# A nanobody against a Rosistilla carrier domain

The surface covered by this nanobody consisted of short stretches of helix and their adjoining loops on a carrier domain-containing protein from Rosistilla. It mixed aromatic and aliphatic side chains with polar and charged ones.

Target sequence: MTSKTRPEILSELQEILSDFQGQTYDAPIDEQTMFFQDLGFASIDAVVLGETLEEHFQTKLDFNPFLSELAAKQVKDLQVGELVDFLHRSL

Starting nanobody (VHH, 123 residues): QVQLQESGGGLVQAGGSLRLSCAASGRTSFIIAMGWFRQAPGKEREFVTAISRSGSSTNYADSVKGRFTISRDNAKNTAYLQMNSLKPEDTAVYYCAGGILFLLESERDAAYWGQGTQVTVSS

Backbone model:
């Protein structure tokens, strides 16, 4: 079982996001970046990203508890850092 | 891998009522918010109402407040739209939508769409 650090996960996520939509962003993607507000995601893009992450990391990821926690906080967006924390717990 | 199926549409006289249902199947654990949009002929699709997974938070377009009520039954993975005091301007195709965030407010918040059901309100 490979134990990845948060910086390693962030670096891999940044690479996935840069290739995911073929877009160039004005600022670097960091932990404070918002998927919907800053990266222009629609809800379907988040679903596709989840599938891409499972393929990249070669594992099934249980996003349901993660999404339920965000819903309980009434959050209407998702930060890159929150996804990194989830991946760090799950990998 | 998520499918949404609407039912309950039809023809009704002004002042009447209809109840729409939206049954979700497949990987339904990803459906956090459920809601309804509608599209009248020659117009863009517009938000009608949404409900959170727990049912504790709802949102309504101003044009339907007080007349429409959304609810959901999570055991059946089904959302319901009770439409009362219907007006001719409520005539539209009604689309069920599901999203991965707390609530739906716009089309960008929806990841899943039903095929639509026609509601026609005659005077």
């Amino acid at each position: 079982m490979t134990s990845k650090t948060r910086p390693e996960i962030l670096s891999e996520l940044q690479e996935i996001l840069s290739d995911f939509q073929g877009q160039t962003y004005d600022a670097p993607i960091d932990e404070q970046t918002m998927f919907f507000q800053d990266l222009g995601f629609a809800s379907i893009d988040a679903v596709v990203l989840g599938e891409t992450l499972e393929e990249h990391f070669q594992t099934k990821l249980d996003f349901n508890p993660f999404l339920s926690e965000l819903a309980a906080k009434q959050v209407k967006d998702l930060q890159v850092g929150e996804l990194v924390d989830f991946l760090h717990r799950s990998l | 891998q998520v499918q949404l199926q609407e039912s309950g549409g039809g023809l009704v006289q002004a002042g009447g009522s209809l109840r729409l249902s939206c049954a979700a199947s497949g990987r339904t654990s990803f459906i956090i918010a459920m809601g309804w949009f509608r599209q009248a002929p020659g117009k863009e699709r517009e938000f009608v109402t949404a409900i959170s997974r727990s049912g504790s938070s709802t949102n309504y377009a101003d044009s339907v407040k007080g007349r429409f009520t959304i609810s959901r039954d999570n055991a059946k993975n089904t959302a319901y739209l009770q439409m009362n005091s219907l007006k001719p301007e409520d005539t539209a195709v009604y689309y069920c939508a599901g999203g991965i965030l707390f609530l739906l407010e716009s089309e960008r918040d929806a990841a899943y769409w039903g095929q639509g059901t026609q509601v026609t309100v005659s005077s």

Every structure and binding effect described here was computed, and none was measured. Residues are numbered sequentially along each chain, without an antibody numbering scheme. In each round a script made two mutations in the working design, the best nanobody so far, so neither could be judged in isolation.

## CDR1 and CDR3 along the helices

Round 1 introduced I32V+F102Y, in CDR1 and CDR3 respectively. The starting nanobody could not be placed reliably on the target, so Ile32 and Phe102 had no known partners. Predicted affinity rose, and this became the working design. Val32 now rested against target Leu67, and Tyr102 against target Ala71 and Gln74. A compact aliphatic group plausibly suited the leucine, while a ring bearing a hydroxyl suited the partly polar patch.

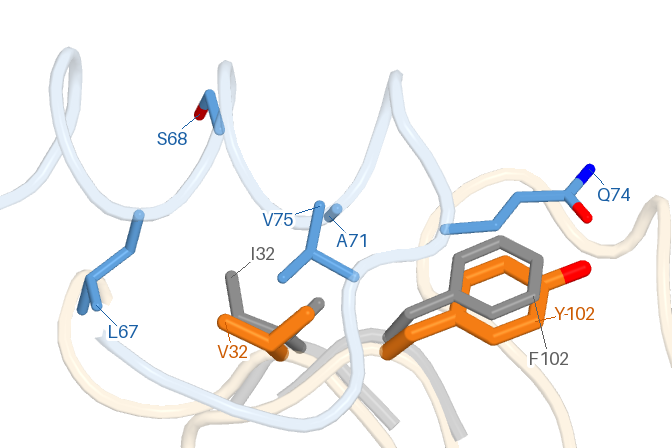
I32V+F102Y near target Leu67, Ala71 and Gln74, with old side chains in gray, new ones in orange and target residues in blue. Dashes in these pictures mark polar contacts in a single prediction; the text follows the consensus of the predictions, so the two can differ.

Round 2 tried V32W+Y102L, replacing the valine beside target Leu67 and the tyrosine beside target Ala71 and Gln74. The pair was computed to be unfavorable and was dropped. The nanobody again lacked a dependable placement. Tryptophan may have been too bulky, or leucine a poor substitute for a flat ring.

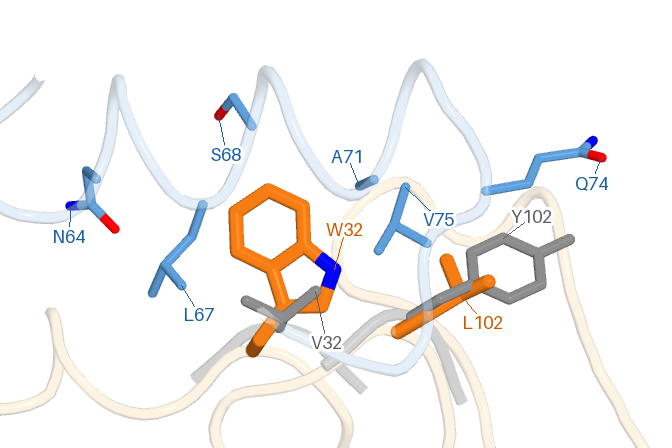
V32W+Y102L with target Leu67, Ala71 and Gln74.

In round 3, F30Y+Y112G altered two rings that touched target Val47: Phe30 in CDR1, which also met target Phe63, and Tyr112 in CDR3. Predicted affinity stayed about level, and the working design stood. Tyr30 kept both contacts and added target Leu67, Gly112 had no lasting partner, and the binder's Ile100 settled against target Phe36. Either the Tyr112 ring mattered little here or the gains offset its loss.

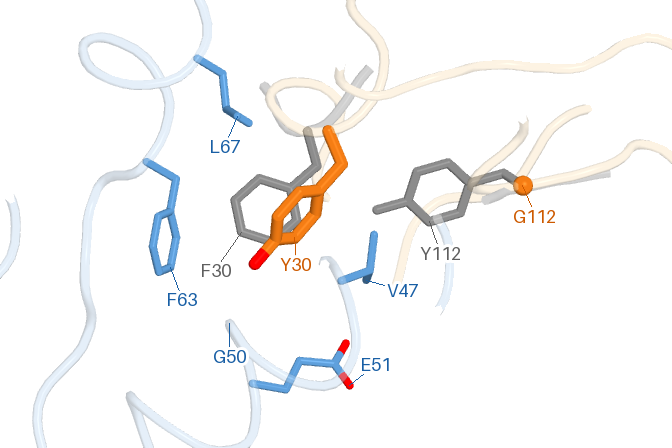
F30Y+Y112G beside target Val47, Phe63 and Leu67.

## CDR3 near target Phe36, Ser43 and Ala71

Round 4 made L101K+A111G in CDR3. Leu101 had lain against target Phe36 and Lys76, and Ala111 against target Ser43 and Ile44. The pair was predicted to weaken binding greatly and was discarded. No reliable complex emerged. Lysine would have brought a positive charge near the target's Lys76, while glycine removed a methyl contact and may have loosened the loop.

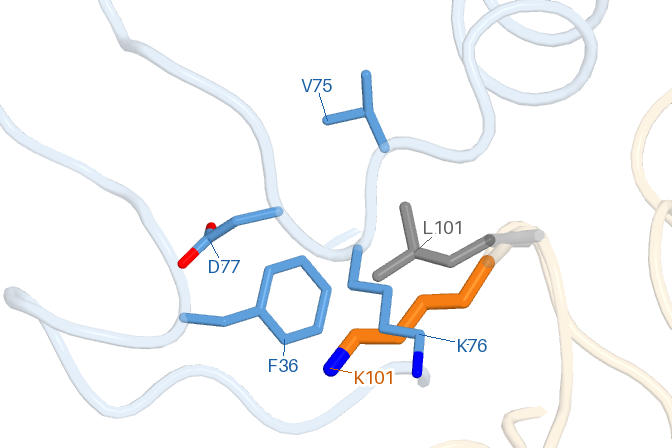
L101K, overlaid on the earlier design's pose, with target Phe36, Lys76 and Asp77.

Round 5 brought I100P+A110V, also in CDR3. Ile100 had only grazed target Phe36, Ser43, Ala46, Val47 and Leu67, and Ala110 had brushed target Ser43 and Ile44. Predicted affinity rose sharply, giving a new working design. Pro100 sat against target Ser43, Val110 remained a glancing contact, and the binder's Asp109 gained a salt bridge to target Lys76. Proline restricts backbone rotation, so it may have held the loop in a useful shape.

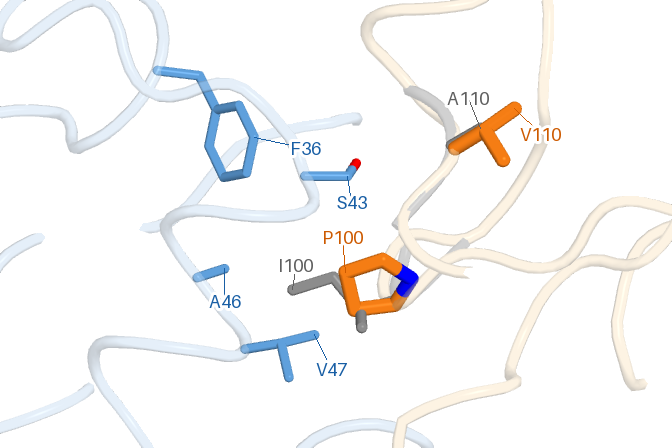
I100P+A110V near target Phe36, Ser43, Ala46 and Val47.

For round 6 the mutations were S57L+Y102L. Ser57 in CDR2 had just reached target Gln74, and Tyr102 had leaned on target Ala71 and Gln74. This was computed to be highly unfavorable and was not kept. Leu57 found no steady partner, Leu102 retained both neighbors, and the backbone of binder Arg108 gained a hydrogen bond to target Ser43. Both mutations removed a hydroxyl near the glutamine, perhaps leaving too greasy a surface opposite its amide.

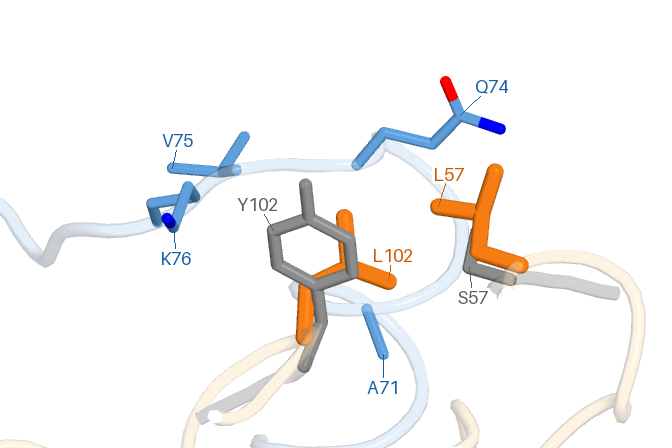
S57L+Y102L with target Ala71, Gln74 and Val75.

Round 7, P100M+L101P, moved the proline one place along CDR3. Pro100 had contacted target Ser43, and Leu101 target Phe36 and Lys76. Predicted affinity fell steeply, and the variant was set aside. Yet Met100 touched target Phe36, Ser43 and Ala46, with a hydrogen bond from its backbone to Ser43. Pro101 kept the leucine's partners, and binder Arg53 came to rest on target Ser68. These contacts did not explain the loss, which may have reflected loop strain.

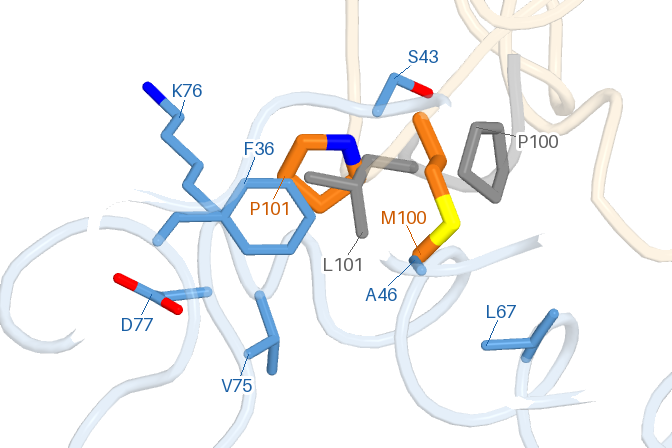
P100M+L101P among target Phe36, Ser43, Ala46 and Lys76.

## Around target Asn64 and Ser68

Round 8 tested R53L+L104I. Arg53 in CDR2 had hydrogen-bonded to target Asn64 and Ser68, whereas Leu104 in CDR3 had no regular partner. The change was predicted to weaken binding and was rejected. Leu53 still touched target Ser68 but could not replace the hydrogen bonds, the likeliest cost. Ile104 stayed out of contact, and binder Ala111 lost target Ile44.

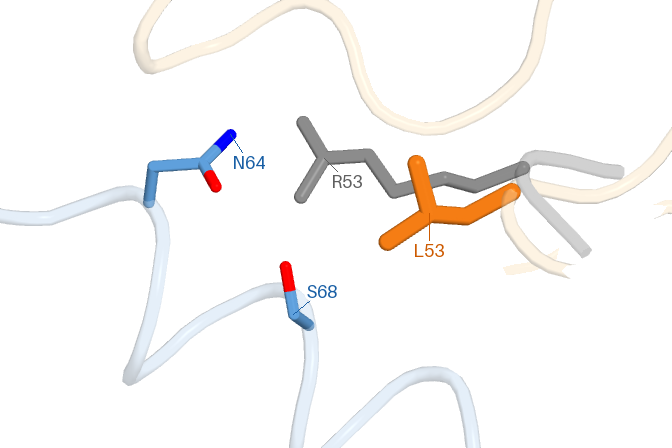
R53L opposite target Asn64 and Ser68.

In round 9, R53T+Y112V replaced the same hydrogen-bonding arginine along with the tyrosine resting on target Val47. A large fall in predicted affinity left the working design unchanged. Thr53 scarcely reached target Ser68, and Val112 had no stable contact. Elsewhere, the backbones of binder Ser29 and Arg108 gained hydrogen bonds to target Asn64 and Ser43, respectively. Binder Phe30 traded target Leu67 for Gly50, and binder Ala111 lost target Ile44. Threonine, though polar, was probably too short to do the arginine's job.

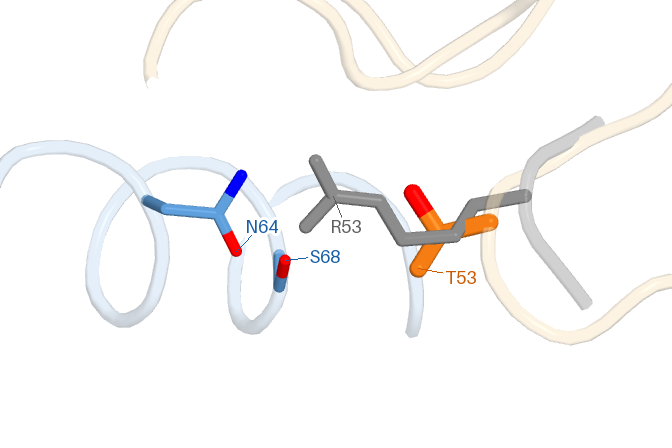
R53T with target Asn64 and Ser68.

Round 10 applied S29R+A111Y. Ser29 in CDR1 had sat against target Asn64, and Ala111 against target Ser43 and Ile44. The pair was computed to be strongly unfavorable and went no further. The complex could no longer be modelled with confidence. Both mutations put large side chains where small ones had fitted closely, which suggested crowding.

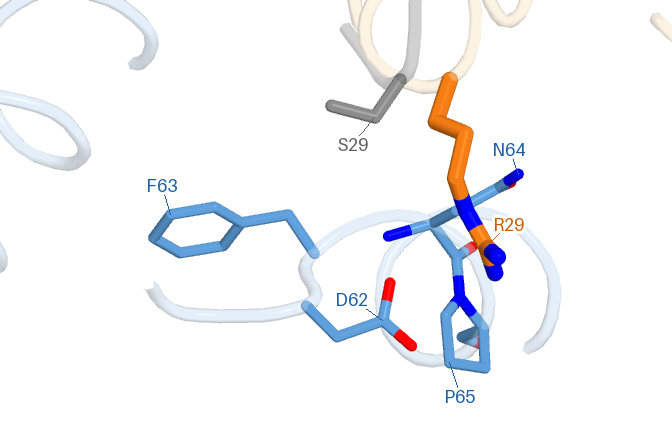
S29R, superimposed on the earlier design's pose, near target Asp62, Phe63, Asn64 and Pro65.

Round 11 shortened two side chains with R53G+L101V: the arginine bonded to target Asn64 and Ser68, and the leucine against target Phe36 and Lys76. It was predicted to weaken binding severely and was dropped. Gly53 made no lasting contact, Val101 kept both partners, and binder Ala111 again lost target Ile44. Every replacement of Arg53 had forfeited its hydrogen bonds and accompanied a decline, suggesting that its reach and polar tip both mattered.

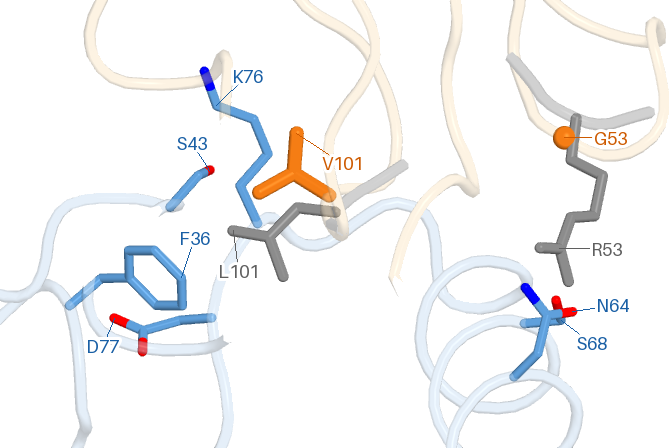
R53G+L101V with target Phe36, Asn64, Ser68 and Lys76.

## CDR3 around target Gln74 and Lys76

Round 12 introduced D109Y+Y112W. Asp109 had lain against target Lys76, forming a salt bridge, and its backbone had hydrogen-bonded to target Ser43. Tyr112 had touched target Val47. Predicted affinity fell a long way, so the pair was discarded. No trustworthy pose remained. Losing the negative charge opposite the lysine was a plausible cause, as was the added bulk of two large rings.

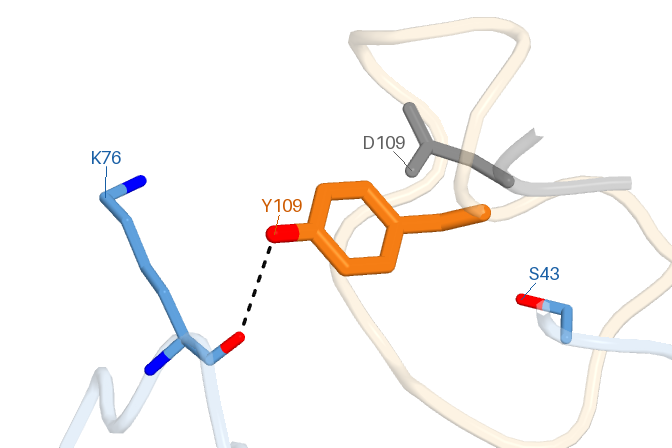
D109Y beside target Ser43 and Lys76.

In round 13, Y102R+L103K changed the tyrosine against target Ala71 and Gln74 and a leucine that skimmed target Lys76. The result was computed to be very unfavorable and was not carried forward. The nanobody's position became uncertain. Two new positive charges near the target's lysine may have been repelled by it.

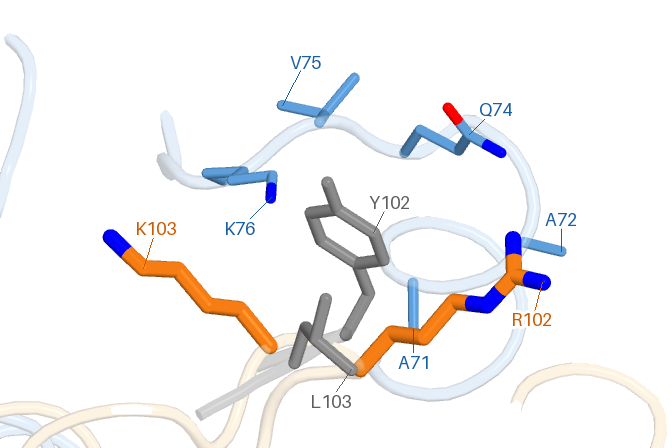
Y102R+L103K near target Ala71, Gln74 and Lys76.

Round 14 combined R27H+Y102W. Arg27 in CDR1 had formed a salt bridge with target Glu54 and a hydrogen bond to the backbone of target Leu61, despite lying near the like charge of target Lys60. Tyr102 had covered target Ala71 and Gln74. Binding was predicted to weaken markedly, and the working design stood. His27 held no steady contact, while Trp102 kept the tyrosine's partners and added target Lys76. Histidine is shorter than arginine and mostly neutral, so the lost polar bonds offered the simpler explanation.

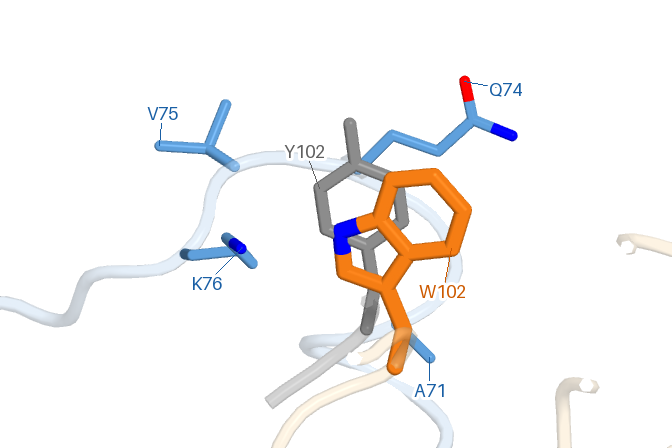
Y102W with target Ala71, Gln74, Val75 and Lys76.

Round 15 made Y102F+Y112R, altering the tyrosine at target Ala71 and Gln74 and the one at target Val47. Predicted affinity again fell heavily, and the variant was rejected. Phe102 kept both neighbors, but Arg112 merely brushed target Ile44. Binder Asp109 lost its salt bridge to target Lys76 and binder Ala111 lost target Ile44, although the backbone of binder Arg108 bonded to target Ser43. The missing hydroxyl, or a charge placed near nonpolar residues, may have shifted CDR3.

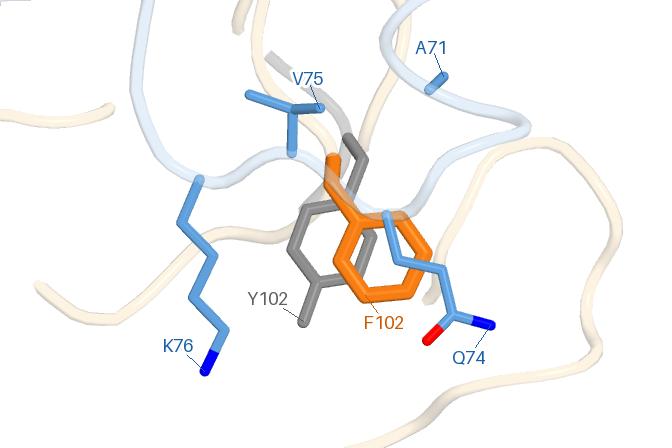
Y102F against target Ala71, Gln74 and Val75.

## The rim and the patch at target Val47

Round 16 tried G55R+S106T, in CDR2 and CDR3 respectively, where neither old residue had a steady target contact. The pair was computed to be favorable and became the working design. Arg55 and Thr106 also stayed clear of the target, but binder Ser57 gained a hydrogen bond to target Gln74, and the backbone of binder Arg108 gained one to target Ser43. The benefit was presumably indirect, perhaps through loop shape. The Arg108 bond alone was an unlikely cause, having also appeared in rejected variants.

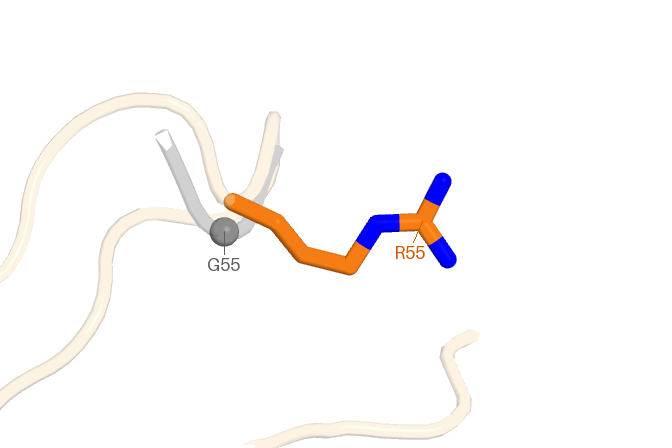
G55R, with no target residue near enough to be drawn.

In round 17, F30Y+V110F changed the ring lying against target Val47, Phe63 and Leu67 and the valine grazing target Ser43 and Ile44. This was predicted to weaken binding substantially and was dropped. No reliable placement was found. Since Tyr30 had been tolerated in round 3, albeit in a different background, suspicion fell mainly on the bulk of Phe110.

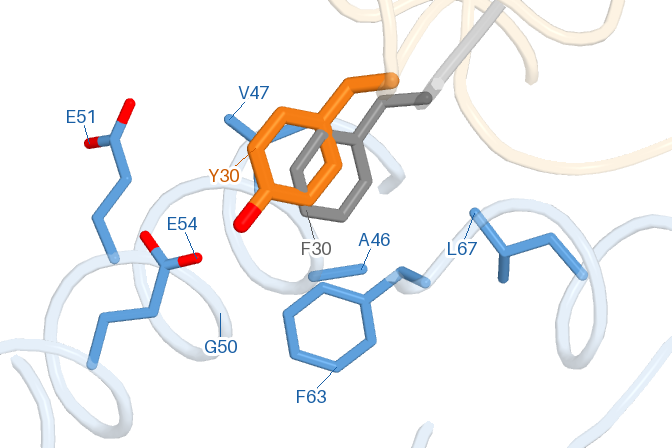
F30Y near target Val47, Gly50, Phe63 and Leu67.

Round 18 tested F30W+S56W. Phe30 had contacted target Val47, Phe63 and Leu67, and Ser56 in CDR2 had lightly touched target Gln74. Predicted affinity was essentially unchanged, so the working design was retained. Trp30 kept the old partners and added target Gly50, Trp56 had no consistent contact, and binder Arg53 lost its hydrogen bond to the backbone of target Asn64. The patch apparently had room for a larger ring, though the pair brought no net gain.

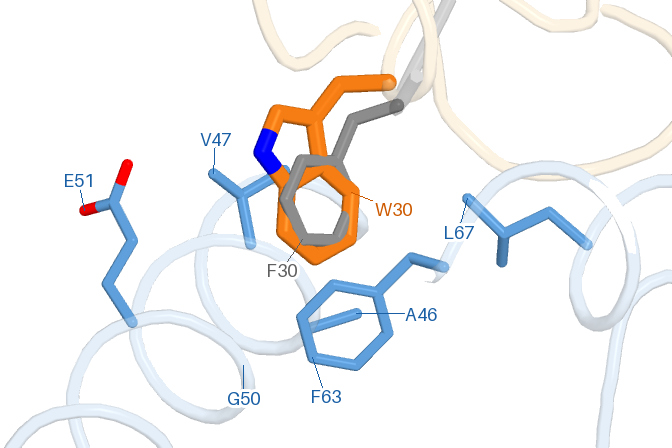
F30W with target Val47, Gly50, Phe63 and Leu67.

## The whole interface

The best design came from round 16 and carried I32V+G55R+I100P+F102Y+S106T+A110V. Its modelled interface was confident, and its predicted affinity stood far above that of the starting nanobody.

Final sequence: QVQLQESGGGLVQAGGSLRLSCAASGRTSFIVAMGWFRQAPGKEREFVTAISRSRSSTNYADSVKGRFTISRDNAKNTAYLQMNSLKPEDTAVYYCAGGPLYLLETERDVAYWGQGTQVTVSS

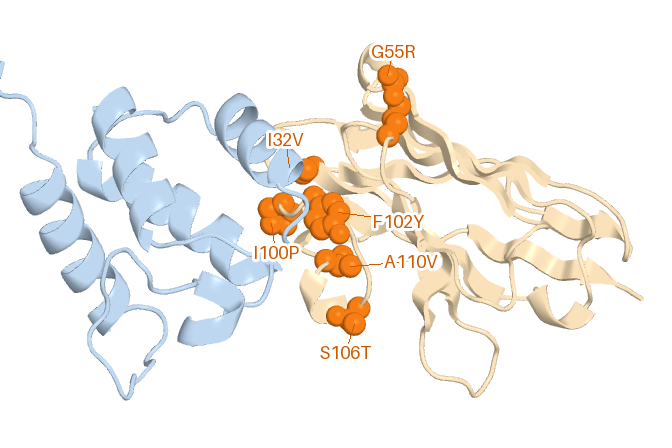
The final complex, with the target in pale blue, the binder in pale orange and side chains that differ from the start as orange spheres.

With mutations always paired, the preferences at single positions remained inferences. The predictions favored a nonpolar center: an aromatic ring at binder position 30 against target Val47, Phe63 and Leu67, a compact Val32 beside that leucine, and Leu101 against target Phe36 and Lys76. Pro100 and a small Ala111 suited the surface at target Ser43. Tyrosine fared best at binder position 102, covering target Ala71, Gln74, Val75 and Lys76, while the need for binder Tyr112 at target Val47 was less certain.

Around that center, the predictions favored matched polar groups. The binder's Arg27 reached target Glu54, Arg53 bonded to target Asn64 and Ser68, and Ser57 to target Gln74. Binder Arg108 met target Gly40, Ala42 and Ser43, and the acidic Glu105 and Asp109 both paired with target Lys76.

The changes to avoid, as far as these predictions showed, were new positive charges at binder positions 101 to 103, bulky side chains at 29, 32, 110 and 111, moving the proline from 100 to 101, and giving up the polar bonds of Arg27, Arg53 or Asp109.